# Mutating an antibody Fv against an ABM domain protein

The starting design was an antibody Fv modelled against an ABM domain-containing protein from Cuniculiplasma. Every structure and outcome described here was computed, and none was measured.

Target sequence: MIVVENRIRVSKDFRNEFEERFKNRQSNLKKFNGFVRNYILKPTGTDDEYVVMTLWESRKDFDSWTDSADFKESHSMPMPQGSILDRPVLKIHEVIQEI

Starting design: VH: EVQLVESGGGLVQPGGSLRLSCAASGFTFSDSNMHWVRQATGKGLEWVSGIYSSGFTEYPDSVKGRFTISRENAKNSLYLQMNSLRAGDTAVYYCARLETNFFDGSDRLSVWGQGTTVTVSS VL: DIQMTQSPSTLSASVGDRVTITCRASQSIVDKLAWYQQKPGKAPKLLIYKANKLASGVPSRFSGSGSGTEFTLTISSLQPDDFATYYCKQSYPGDTFGQGTKVEIK

Predicted complex (target, then binder):
């Protein structure tokens, strides 16, 4: 099982609009083999980093999703003007323990 | 047809300034991410700047503070303002469209212009 | 800064040969690697992205592999059109090209 984290620093003035994009943007993640769970993590305190965290049974399952037409269509929208503070960072980790 | 055409290259003295332009056609420019990449004669490729549809800009340390990337979406135009030019800035300068998949992290320079030559010489 | 080191710097080969070019990153870039082909006096052309994805219109004799710090570009059967210089490029914070590998006719 892997954890995929997309880390995005979002301008404070844009936080509400950024969060609305996820509410209004439906993902068909549940129909893809190996999908486990998805979390959208909001920063706390003075941090400005959001994390889109998705769990997959394998790296191959994740790659199959990112190669799909559904993924390309749902992720083709440009980032709004002034919305991000840095280039987003993608991290992938293996889960070695779950309790 | 997607096209990128650079212009504004030329001969300039050290310490001088030059502004490069890149005219885009065949795609929605305002949605695009754009890079400048340079190549000195007989040398490899070097990234020199990027600008994103979000307005975010990036520079390597070698040009930070001297080069400014900008865009005019209404004119489908990308610019590179180069100040305090040095002999080491002599190169062919390419504009390129960066295709970004924001959520899988894949990036690629899928479309390139033909380049414009900048020569910094006294 | 992430440094990208290609090997070999120059490679001599004949039409029909299998050619392998390697690219090493100074730290892990996961799969954020692209390969470009450049002929003299021309702009670079995208071949491979995301380590192993073939760009549109690129012949299937080109393939990419690797992840982390070690990556390869393979040409399964070298053609006359393939004599060129090849660059790897990382896009994991920053943007860095390798120094290039020139593939020459033997």
């Amino acid at each position: 099982m892997i954890v995929v984290e997309n880390r995005i620093r979002v301008s404070k003035d844009f936080r509400n609009e950024f969060e609305e994009r996820f509410k209004n943007r439906q993902s068909n993640l549940k129909k893809f083999n190996g999908f486990v769970r998805n979390y959208i993590l909001k920063p706390t305190g003075t941090d400005d980093e959001y994390v889109v965290m998705t769990l997959w049974e394998s790296r191959k399952d994740f790659d199959s999703w990112t190669d799909s037409a559904d993924f390309k269509e749902s992720h083709s929208m440009p980032m709004p003007q002034g919305s991000i503070l840095d280039r987003p960072v993608l991290k992938i980790h293996e889960v070695i323990q779950e309790i | 047809e997607v096209q990128l055409v650079e212009s504004g290259g030329g001969l300039v003295q050290p310490g001088g300034s030059l502004r490069l332009s890149c005219a885009a056609s065949g795609f929605t420019f305002s949605d695009s991410n754009m890079h400048w990449v340079r190549q000195a004669t007989g040398k490899g490729l070097e990234w020199v700047s990027g600008i994103y549809s979000s307005g975010f800009t990036e520079y390597p340390d070698s040009v930070k503070g001297r080069f400014t990337i900008s865009r005019e979406n209404a004119k489908n135009s990308l610019y590179l303002q180069m100040n305090s030019l040095r002999a080491g800035d002599t190169a062919v300068y390419y504009c390129a469209r960066l295709e970004t998949n924001f959520f899988d992290g894949s990036d690629r320079l899928s479309v390139w212009g033909q380049g414009t030559t900048v020569t910094v010489s006294s | 800064d992430i440094q990208m080191t290609q090997s070999p710097s120059t490679l001599s080969a004949s039409v029909g040969d299998r050619v392998t070019i390697t690219c090493r990153a100074s730290q892990s870039i996961v799969d954020k690697l692209a390969w470009y082909q450049q002929k003299p006096g021309k702009a670079p052309k995208l071949l491979i992205y995301k380590a192993n994805k073939l760009a549109s219109g690129v012949p299937s004799r080109f393939s990419g592999s690797g992840s982390g710090t070690e990556f390869t570009l393979t040409i399964s059967s070298l053609q006359p059109d393939d004599f060129a210089t090849y660059y790897c490029k990382q896009s994991y914070p920053g943007d860095t090209f390798g120094q290039g590998t020139k593939v020459e006719i033997k």

The prefixes H: and L: mark the antibody's heavy and light chains, and target residues have no prefix. Numbering is sequential along each chain.

The Fv sat across a long target loop and neighboring helices. The loop's Arg87 formed salt bridges with H:Glu58 and L:Asp95, and hydrogen bonds with H:Tyr52 and the backbones of L:Ser91 and L:Gly94. CDR-H2 lay along this loop, while CDR-H3 set H:Phe102 against Ile8, Met79 and Pro88, and H:Phe103 against Phe22, Phe71 and His75. On the helical surface, L:Asp31, L:Lys50 and L:Lys53 paired with Arg59, Asp63 and Asp67, respectively.

Each mutant was built on and compared with the current lead, initially this design.

## 1. H:Asn101Tyr/L:Tyr92Val/L:Asp95Ser

The mutant H:Asn101Tyr/L:Tyr92Val/L:Asp95Ser ranked lower than the starting design and was dropped. H:Asn101 had rested on Phe71, L:Tyr92 had grazed the strand from Val89 to Lys91, and L:Asp95 had paired with Arg87. The mutant could not be placed reliably, so its contacts were unknown. Losing the negative charge beside Arg87 was one plausible cost, inseparable from the other changes.

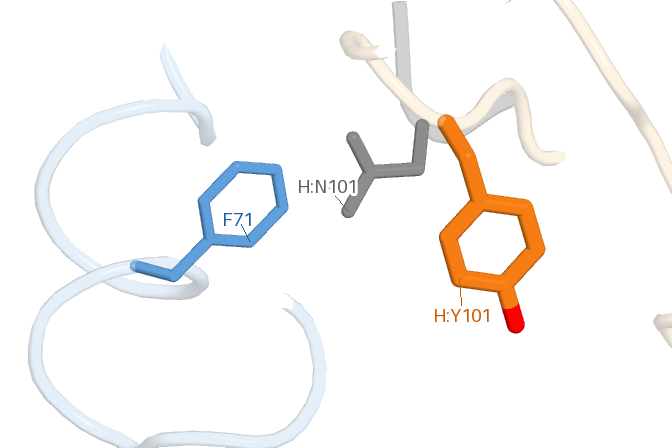
H:Asn101Tyr overlaid on the earlier pose near Phe71, with the old side chain gray, the new one orange and target residues blue. Only one of the repeated predictions is pictured each time, with dashes for its possible hydrogen bonds; a bond that most other predictions lack is treated as absent in the text.

## 2. H:Asp107Tyr

H:Asp107Tyr improved predicted binding and became the current lead. In CDR-H3, the aspartate had only brushed Arg87, whereas the tyrosine packed against it. Arginine's flat guanidinium group and aliphatic stem both suit an aromatic neighbor, so a ring that reached it probably offered more than an opposite charge that formed no salt bridge.

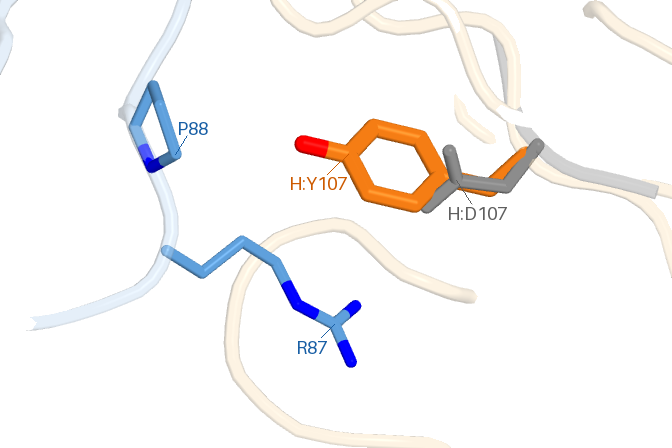
H:Asp107Tyr with target Arg87 and Pro88.

## 3. H:Asn101Tyr/L:Ser91Arg

H:Asn101Tyr/L:Ser91Arg was predicted to be severely damaging and was discarded. In the current lead, H:Asn101 touched Phe71 and hydrogen-bonded to the His75 backbone, while the L:Ser91 backbone bonded to Arg87. No dependable complex emerged for the mutant. The new arginine may have crowded or repelled Arg87, though the tyrosine could also have been responsible.

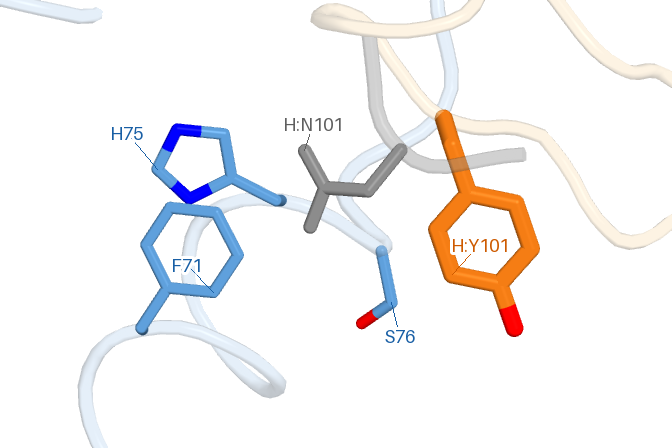
H:Asn101Tyr with target Phe71, His75 and Ser76.

## 4. H:Asp31Asn/H:Asn101Asp

Predicted binding was greatly reduced by H:Asp31Asn/H:Asn101Asp, and the current lead stood. H:Asp31 had lain against Pro78, and H:Asn101 against Phe71 and His75, but the mutant's placement was uncertain. Both mutations preserved size, which pointed toward charge or hydrogen bonding. Unlike asparagine, for example, an aspartate side chain cannot donate a hydrogen bond to a backbone carbonyl.

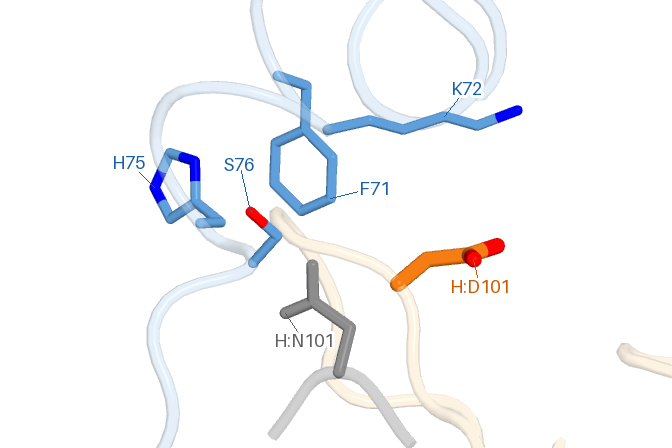
H:Asn101Asp overlaid on the earlier pose, with target Phe71, Lys72, His75 and Ser76.

## 5. H:Asp104Tyr/L:Ser91Asn

H:Asp104Tyr/L:Ser91Asn left predicted binding essentially unchanged and was not kept. H:Asp104 had touched Thr66 and Phe71, and the tyrosine spread across Asn6, Trp65, Phe71, His75 and Leu90. L:Asn91 retained the backbone bond to Arg87. Although H:Phe103 gained contact with Met79, H:Phe102 lost both that contact and its bond to Asn6, and H:Ser53 lost its bond to Met79. Gains and losses apparently cancelled.

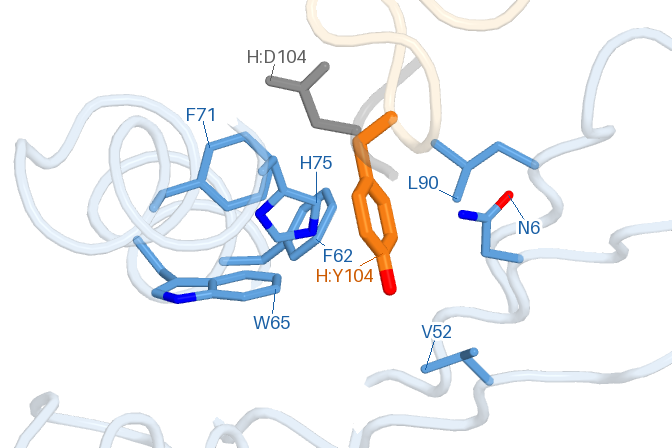
H:Asp104Tyr with target residues including Asn6, Trp65, Phe71, His75 and Leu90.

## 6. H:Asn101Trp/L:Lys53Tyr

The pair H:Asn101Trp/L:Lys53Tyr ranked worse and was set aside. It removed the small amide beside Phe71 and His75, along with the positive charge paired with Asp67. With no trustworthy structure, either loss remained a possible cause. Tyrosine, aspartate and tryptophan had now all replaced H:Asn101 in lower-ranking mutants, though never alone.

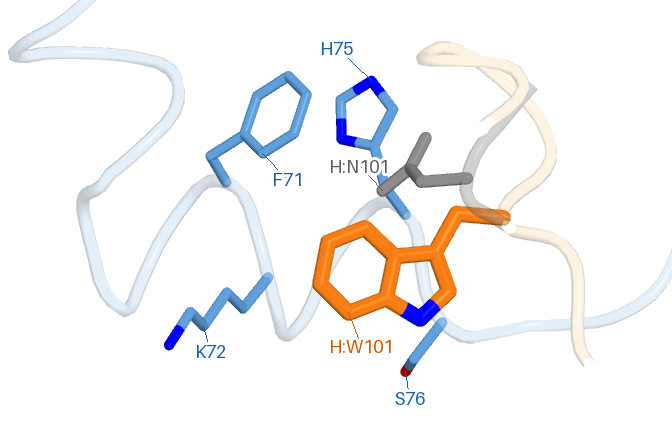
H:Asn101Trp with target Phe71, Lys72, His75 and Ser76.

## 7. H:His35Trp/L:Lys50Tyr

H:His35Trp/L:Lys50Tyr was computed to be highly unfavorable and was dropped. In the current lead, H:His35 lay just within reach of Arg87, and L:Lys50 hydrogen-bonded to Thr66. The mutant had no well-defined binding mode. Tryptophan may have crowded the residues around Arg87, while tyrosine removed a positive charge near the acidic Asp63.

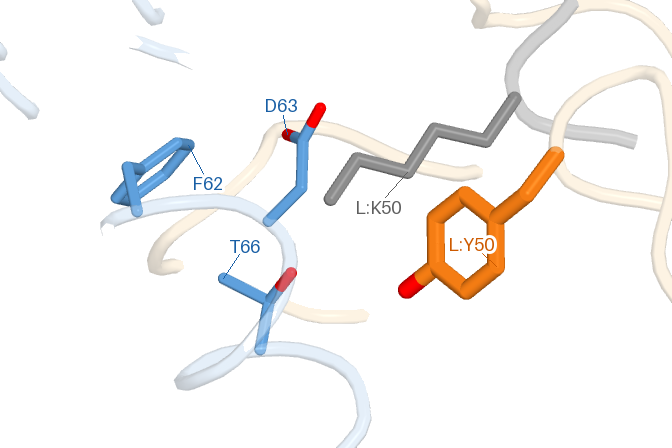
L:Lys50Tyr with target Phe62, Asp63 and Thr66.

## 8. L:Asp95Glu

With L:Asp95Glu, the design ranked higher and became the current lead. This CDR-L3 position formed a salt bridge with Arg87 both before and after, so the contacts alone did not explain the gain. Glutamate's extra methylene may have let the same charge meet the arginine with less strain.

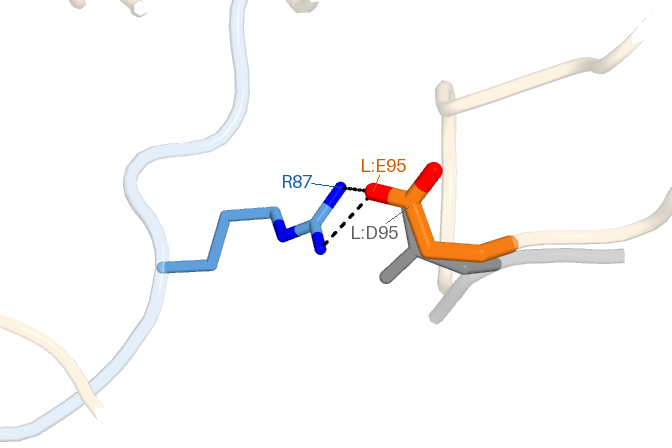
L:Asp95Glu with target Arg87.

## 9. H:Ser53Tyr/H:Phe103Asn

H:Ser53Tyr/H:Phe103Asn ranked far lower, and neither mutation was retained. H:Ser53 had hydrogen-bonded to the Met79 backbone, and H:Phe103 had nestled among Ile8, Phe22, Arg25, Phe71 and His75. The mutant could not be positioned with confidence. A small polar amide would probably fill that largely hydrophobic pocket poorly, and the tyrosine may have been too bulky beside the target loop.

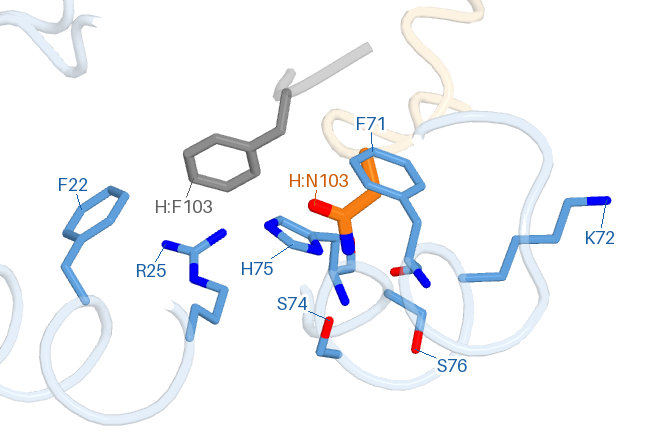
H:Phe103Asn overlaid on the earlier pose, with target residues including Phe22, Arg25, Phe71 and His75.

## 10. H:Tyr52Phe/H:Ser54Glu

H:Tyr52Phe/H:Ser54Glu was predicted to be advantageous, and both mutations were carried forward. H:Phe52 gave up the tyrosine's hydrogen bond to Arg87 and only skimmed that residue. H:Glu54 kept the serine's backbone bond with Gly82, adding a hydrogen bond to the Met79 backbone and packing against Met79 and Ile84.

Nearby, H:Ser53 and H:Phe102 lost their Met79 contacts, while L:Tyr92 reached Val89 and L:Asp31 no longer sat close to the like-charged Asp63. The glutamate's hold on the loop was a plausible source of the gain, but neither mutation was tested alone.

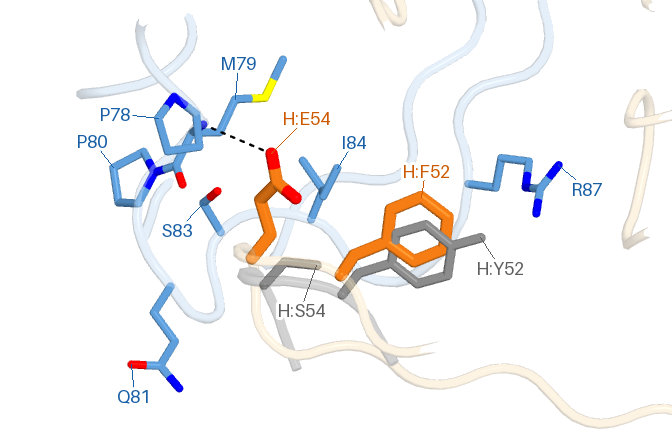
H:Tyr52Phe/H:Ser54Glu with target residues including Pro78, Met79, Ile84 and Arg87.

## 11. H:His35Tyr/H:Gly105Leu

H:His35Tyr/H:Gly105Leu sharply reduced predicted binding and was discarded. The original residues had made only glancing contact, whereas H:Tyr35 hydrogen-bonded to Arg87 and H:Leu105 packed against Pro88 and Leu90. L:Tyr92 lost Val89 and L:Asp31 again approached Asp63, but the contacts hardly explained so large a drop. CDR-H3 may have needed glycine's flexibility, or the H:His35 site may have lacked room for a larger ring, which would also fit mutant 7.

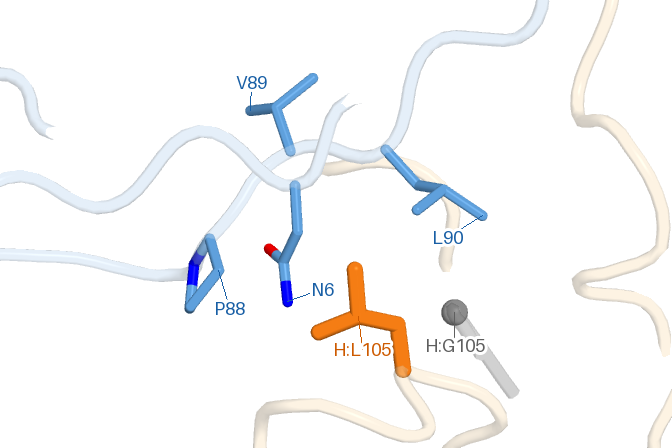
H:Gly105Leu with target Asn6, Pro88, Val89 and Leu90.

## 12. H:Thr100Ser/L:Val30Ile

The mutant H:Thr100Ser/L:Val30Ile ranked better and took over as the current lead. Neither H:Thr100 nor its replacement touched the target consistently, and L:Ile30 rested on Ile92 as the valine had. The contacts therefore left the gain unexplained. Isoleucine may have fitted that hydrophobic spot more snugly, or serine may have eased the CDR-H3 conformation.

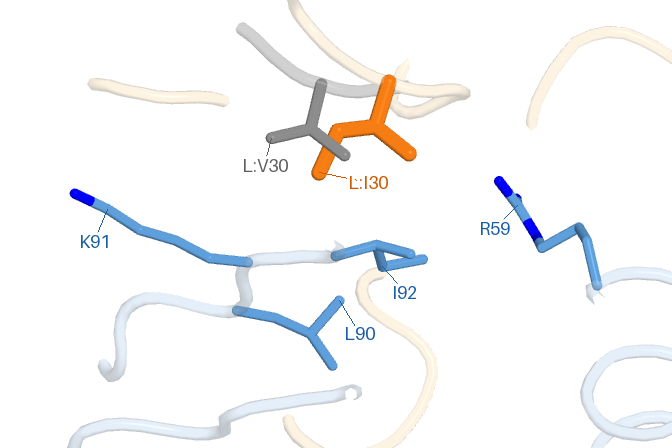
L:Val30Ile with target Arg59, Leu90, Lys91 and Ile92.

## 13. H:Phe102Ile

On its own, H:Phe102Ile was computed to be unfavorable, so phenylalanine stayed. Isoleucine preserved the backbone bond to Asn6 and the packing on Pro88 but no longer reached Ile84. H:Asn101 also lost its bond to His75, although L:Tyr92 gained one to the Leu90 backbone. The shorter, branched side chain probably filled this space less well than the ring.

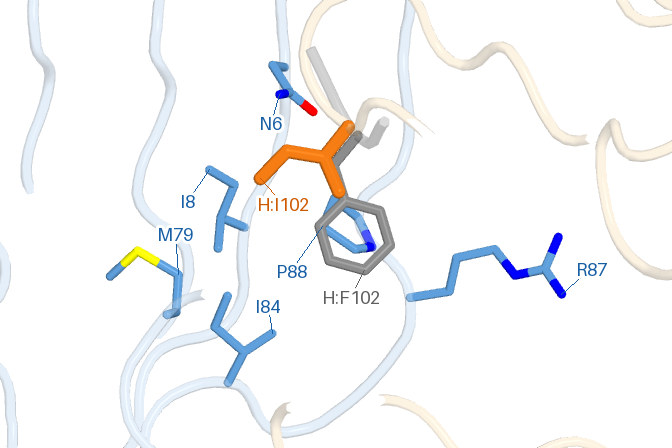
H:Phe102Ile with target residues including Asn6, Ile84 and Pro88.

## 14. H:Leu109Met

H:Leu109Met was predicted to be tolerated, ranking about level with the current lead, and was not adopted here. Neither side chain made lasting contact with the target. Exchanging similarly sized hydrophobic residues away from the interface presumably disturbed little.

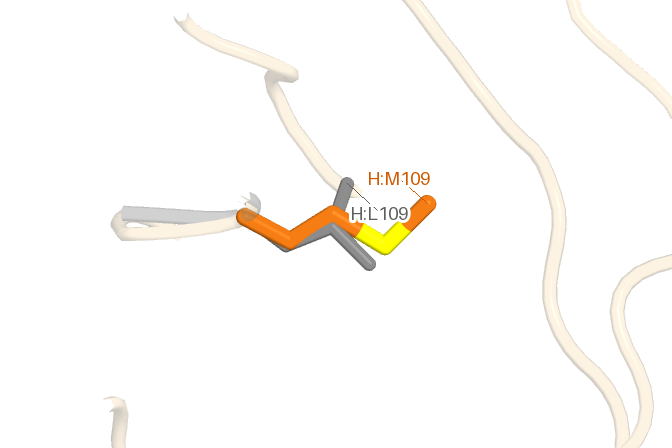
H:Leu109Met, with no target residue close enough to be drawn.

## 15. H:Glu54Asp/L:Asp31Glu/L:Ser91Thr

H:Glu54Asp/L:Asp31Glu/L:Ser91Thr ranked far worse and was dropped. H:Glu54 had engaged Met79, Gly82 and Ile84, L:Asp31 had paired with Arg59, and L:Ser91 had lightly touched Arg87. No reliable arrangement was found for the mutant. Every charge was preserved, suggesting that geometry mattered: a shorter acid might miss Met79, a longer one might fit Arg59 poorly, and threonine's branch might crowd CDR-L3.

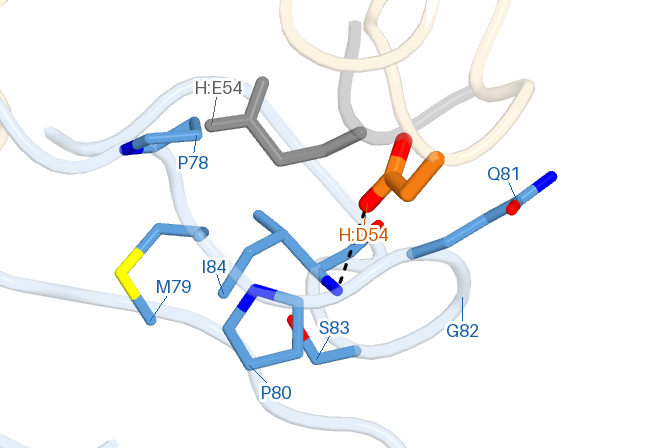
H:Glu54Asp with the target loop from Pro78 to Ile84.

## 16. H:Ser53Ala/H:Leu109Met/L:Lys32Ile

Predicted binding improved with H:Ser53Ala/H:Leu109Met/L:Lys32Ile, and all three mutations were kept. H:Ala53 packed against Pro78, which the serine had only grazed, while L:Ile32 remained as marginal to Leu90 as the lysine had been. H:Glu54 also reached Pro78, and H:Phe102 traded Ile84 for Met79 and Arg87. Since H:Leu109Met alone had been neutral, the gain probably came from alanine's nonpolar fit against proline, from replacing the lysine, or both.

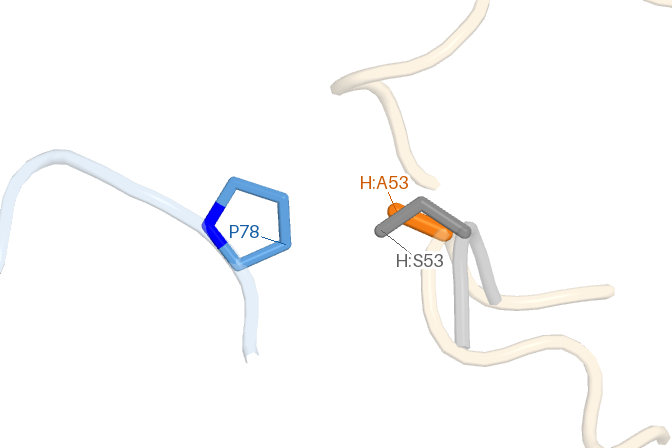
H:Ser53Ala with target Pro78.

## The final design

Mutant 16 was the best design overall, ranking far higher than the start with a confidently predicted interface. It carried H:Tyr52Phe/H:Ser53Ala/H:Ser54Glu/H:Thr100Ser/H:Asp107Tyr/H:Leu109Met and L:Val30Ile/L:Lys32Ile/L:Asp95Glu.

Final sequence: VH: EVQLVESGGGLVQPGGSLRLSCAASGFTFSDSNMHWVRQATGKGLEWVSGIFAEGFTEYPDSVKGRFTISRENAKNSLYLQMNSLRAGDTAVYYCARLESNFFDGSYRMSVWGQGTTVTVSS VL: DIQMTQSPSTLSASVGDRVTITCRASQSIIDILAWYQQKPGKAPKLLIYKANKLASGVPSRFSGSGSGTEFTLTISSLQPDDFATYYCKQSYPGETFGQGTKVEIK

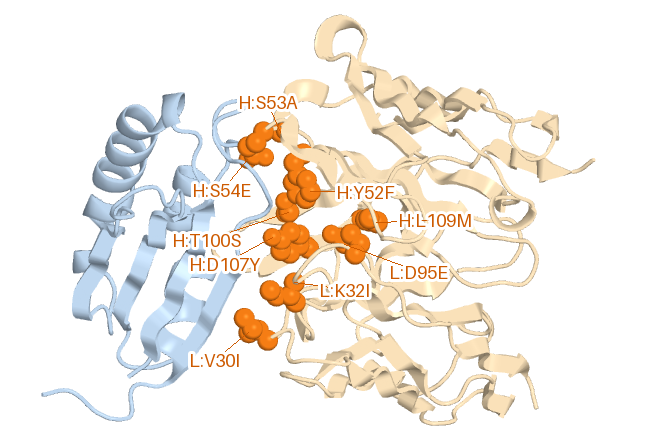
The final complex, with the target pale blue, the binder pale orange and side chains that differ from the start as orange spheres.

## What this target wants from a binder

The predictions favored surrounding Arg87 with acids and aromatic rings: salt bridges from H:Glu58 and L:Glu95, packing from H:Phe52, H:Phe56 and H:Tyr107, and backbone hydrogen bonds from CDR-L3. H:Tyr107 and L:Glu95 had the clearest support, each having improved predicted binding alone.

They also favored an aromatic ring at H:Phe102 and, less directly, at H:Phe103. Along the loop from Pro78 to Ile84, the preferred combination was a small H:Ala53 beside a long, hydrogen-bonding H:Glu54. The light chain set hydrophobic L:Ile30 against Leu90 and Ile92, and kept the charge pairs of L:Asp31 with Arg59 and L:Lys53 with Asp67.

The predictions argued against replacing H:Asn101, enlarging H:His35, H:Ser53 or H:Gly105, shortening H:Glu54, removing the light chain's salt bridges, or adding positive charge beside Arg87. These cautions all came from combined mutations, so the individual costs remained uncertain.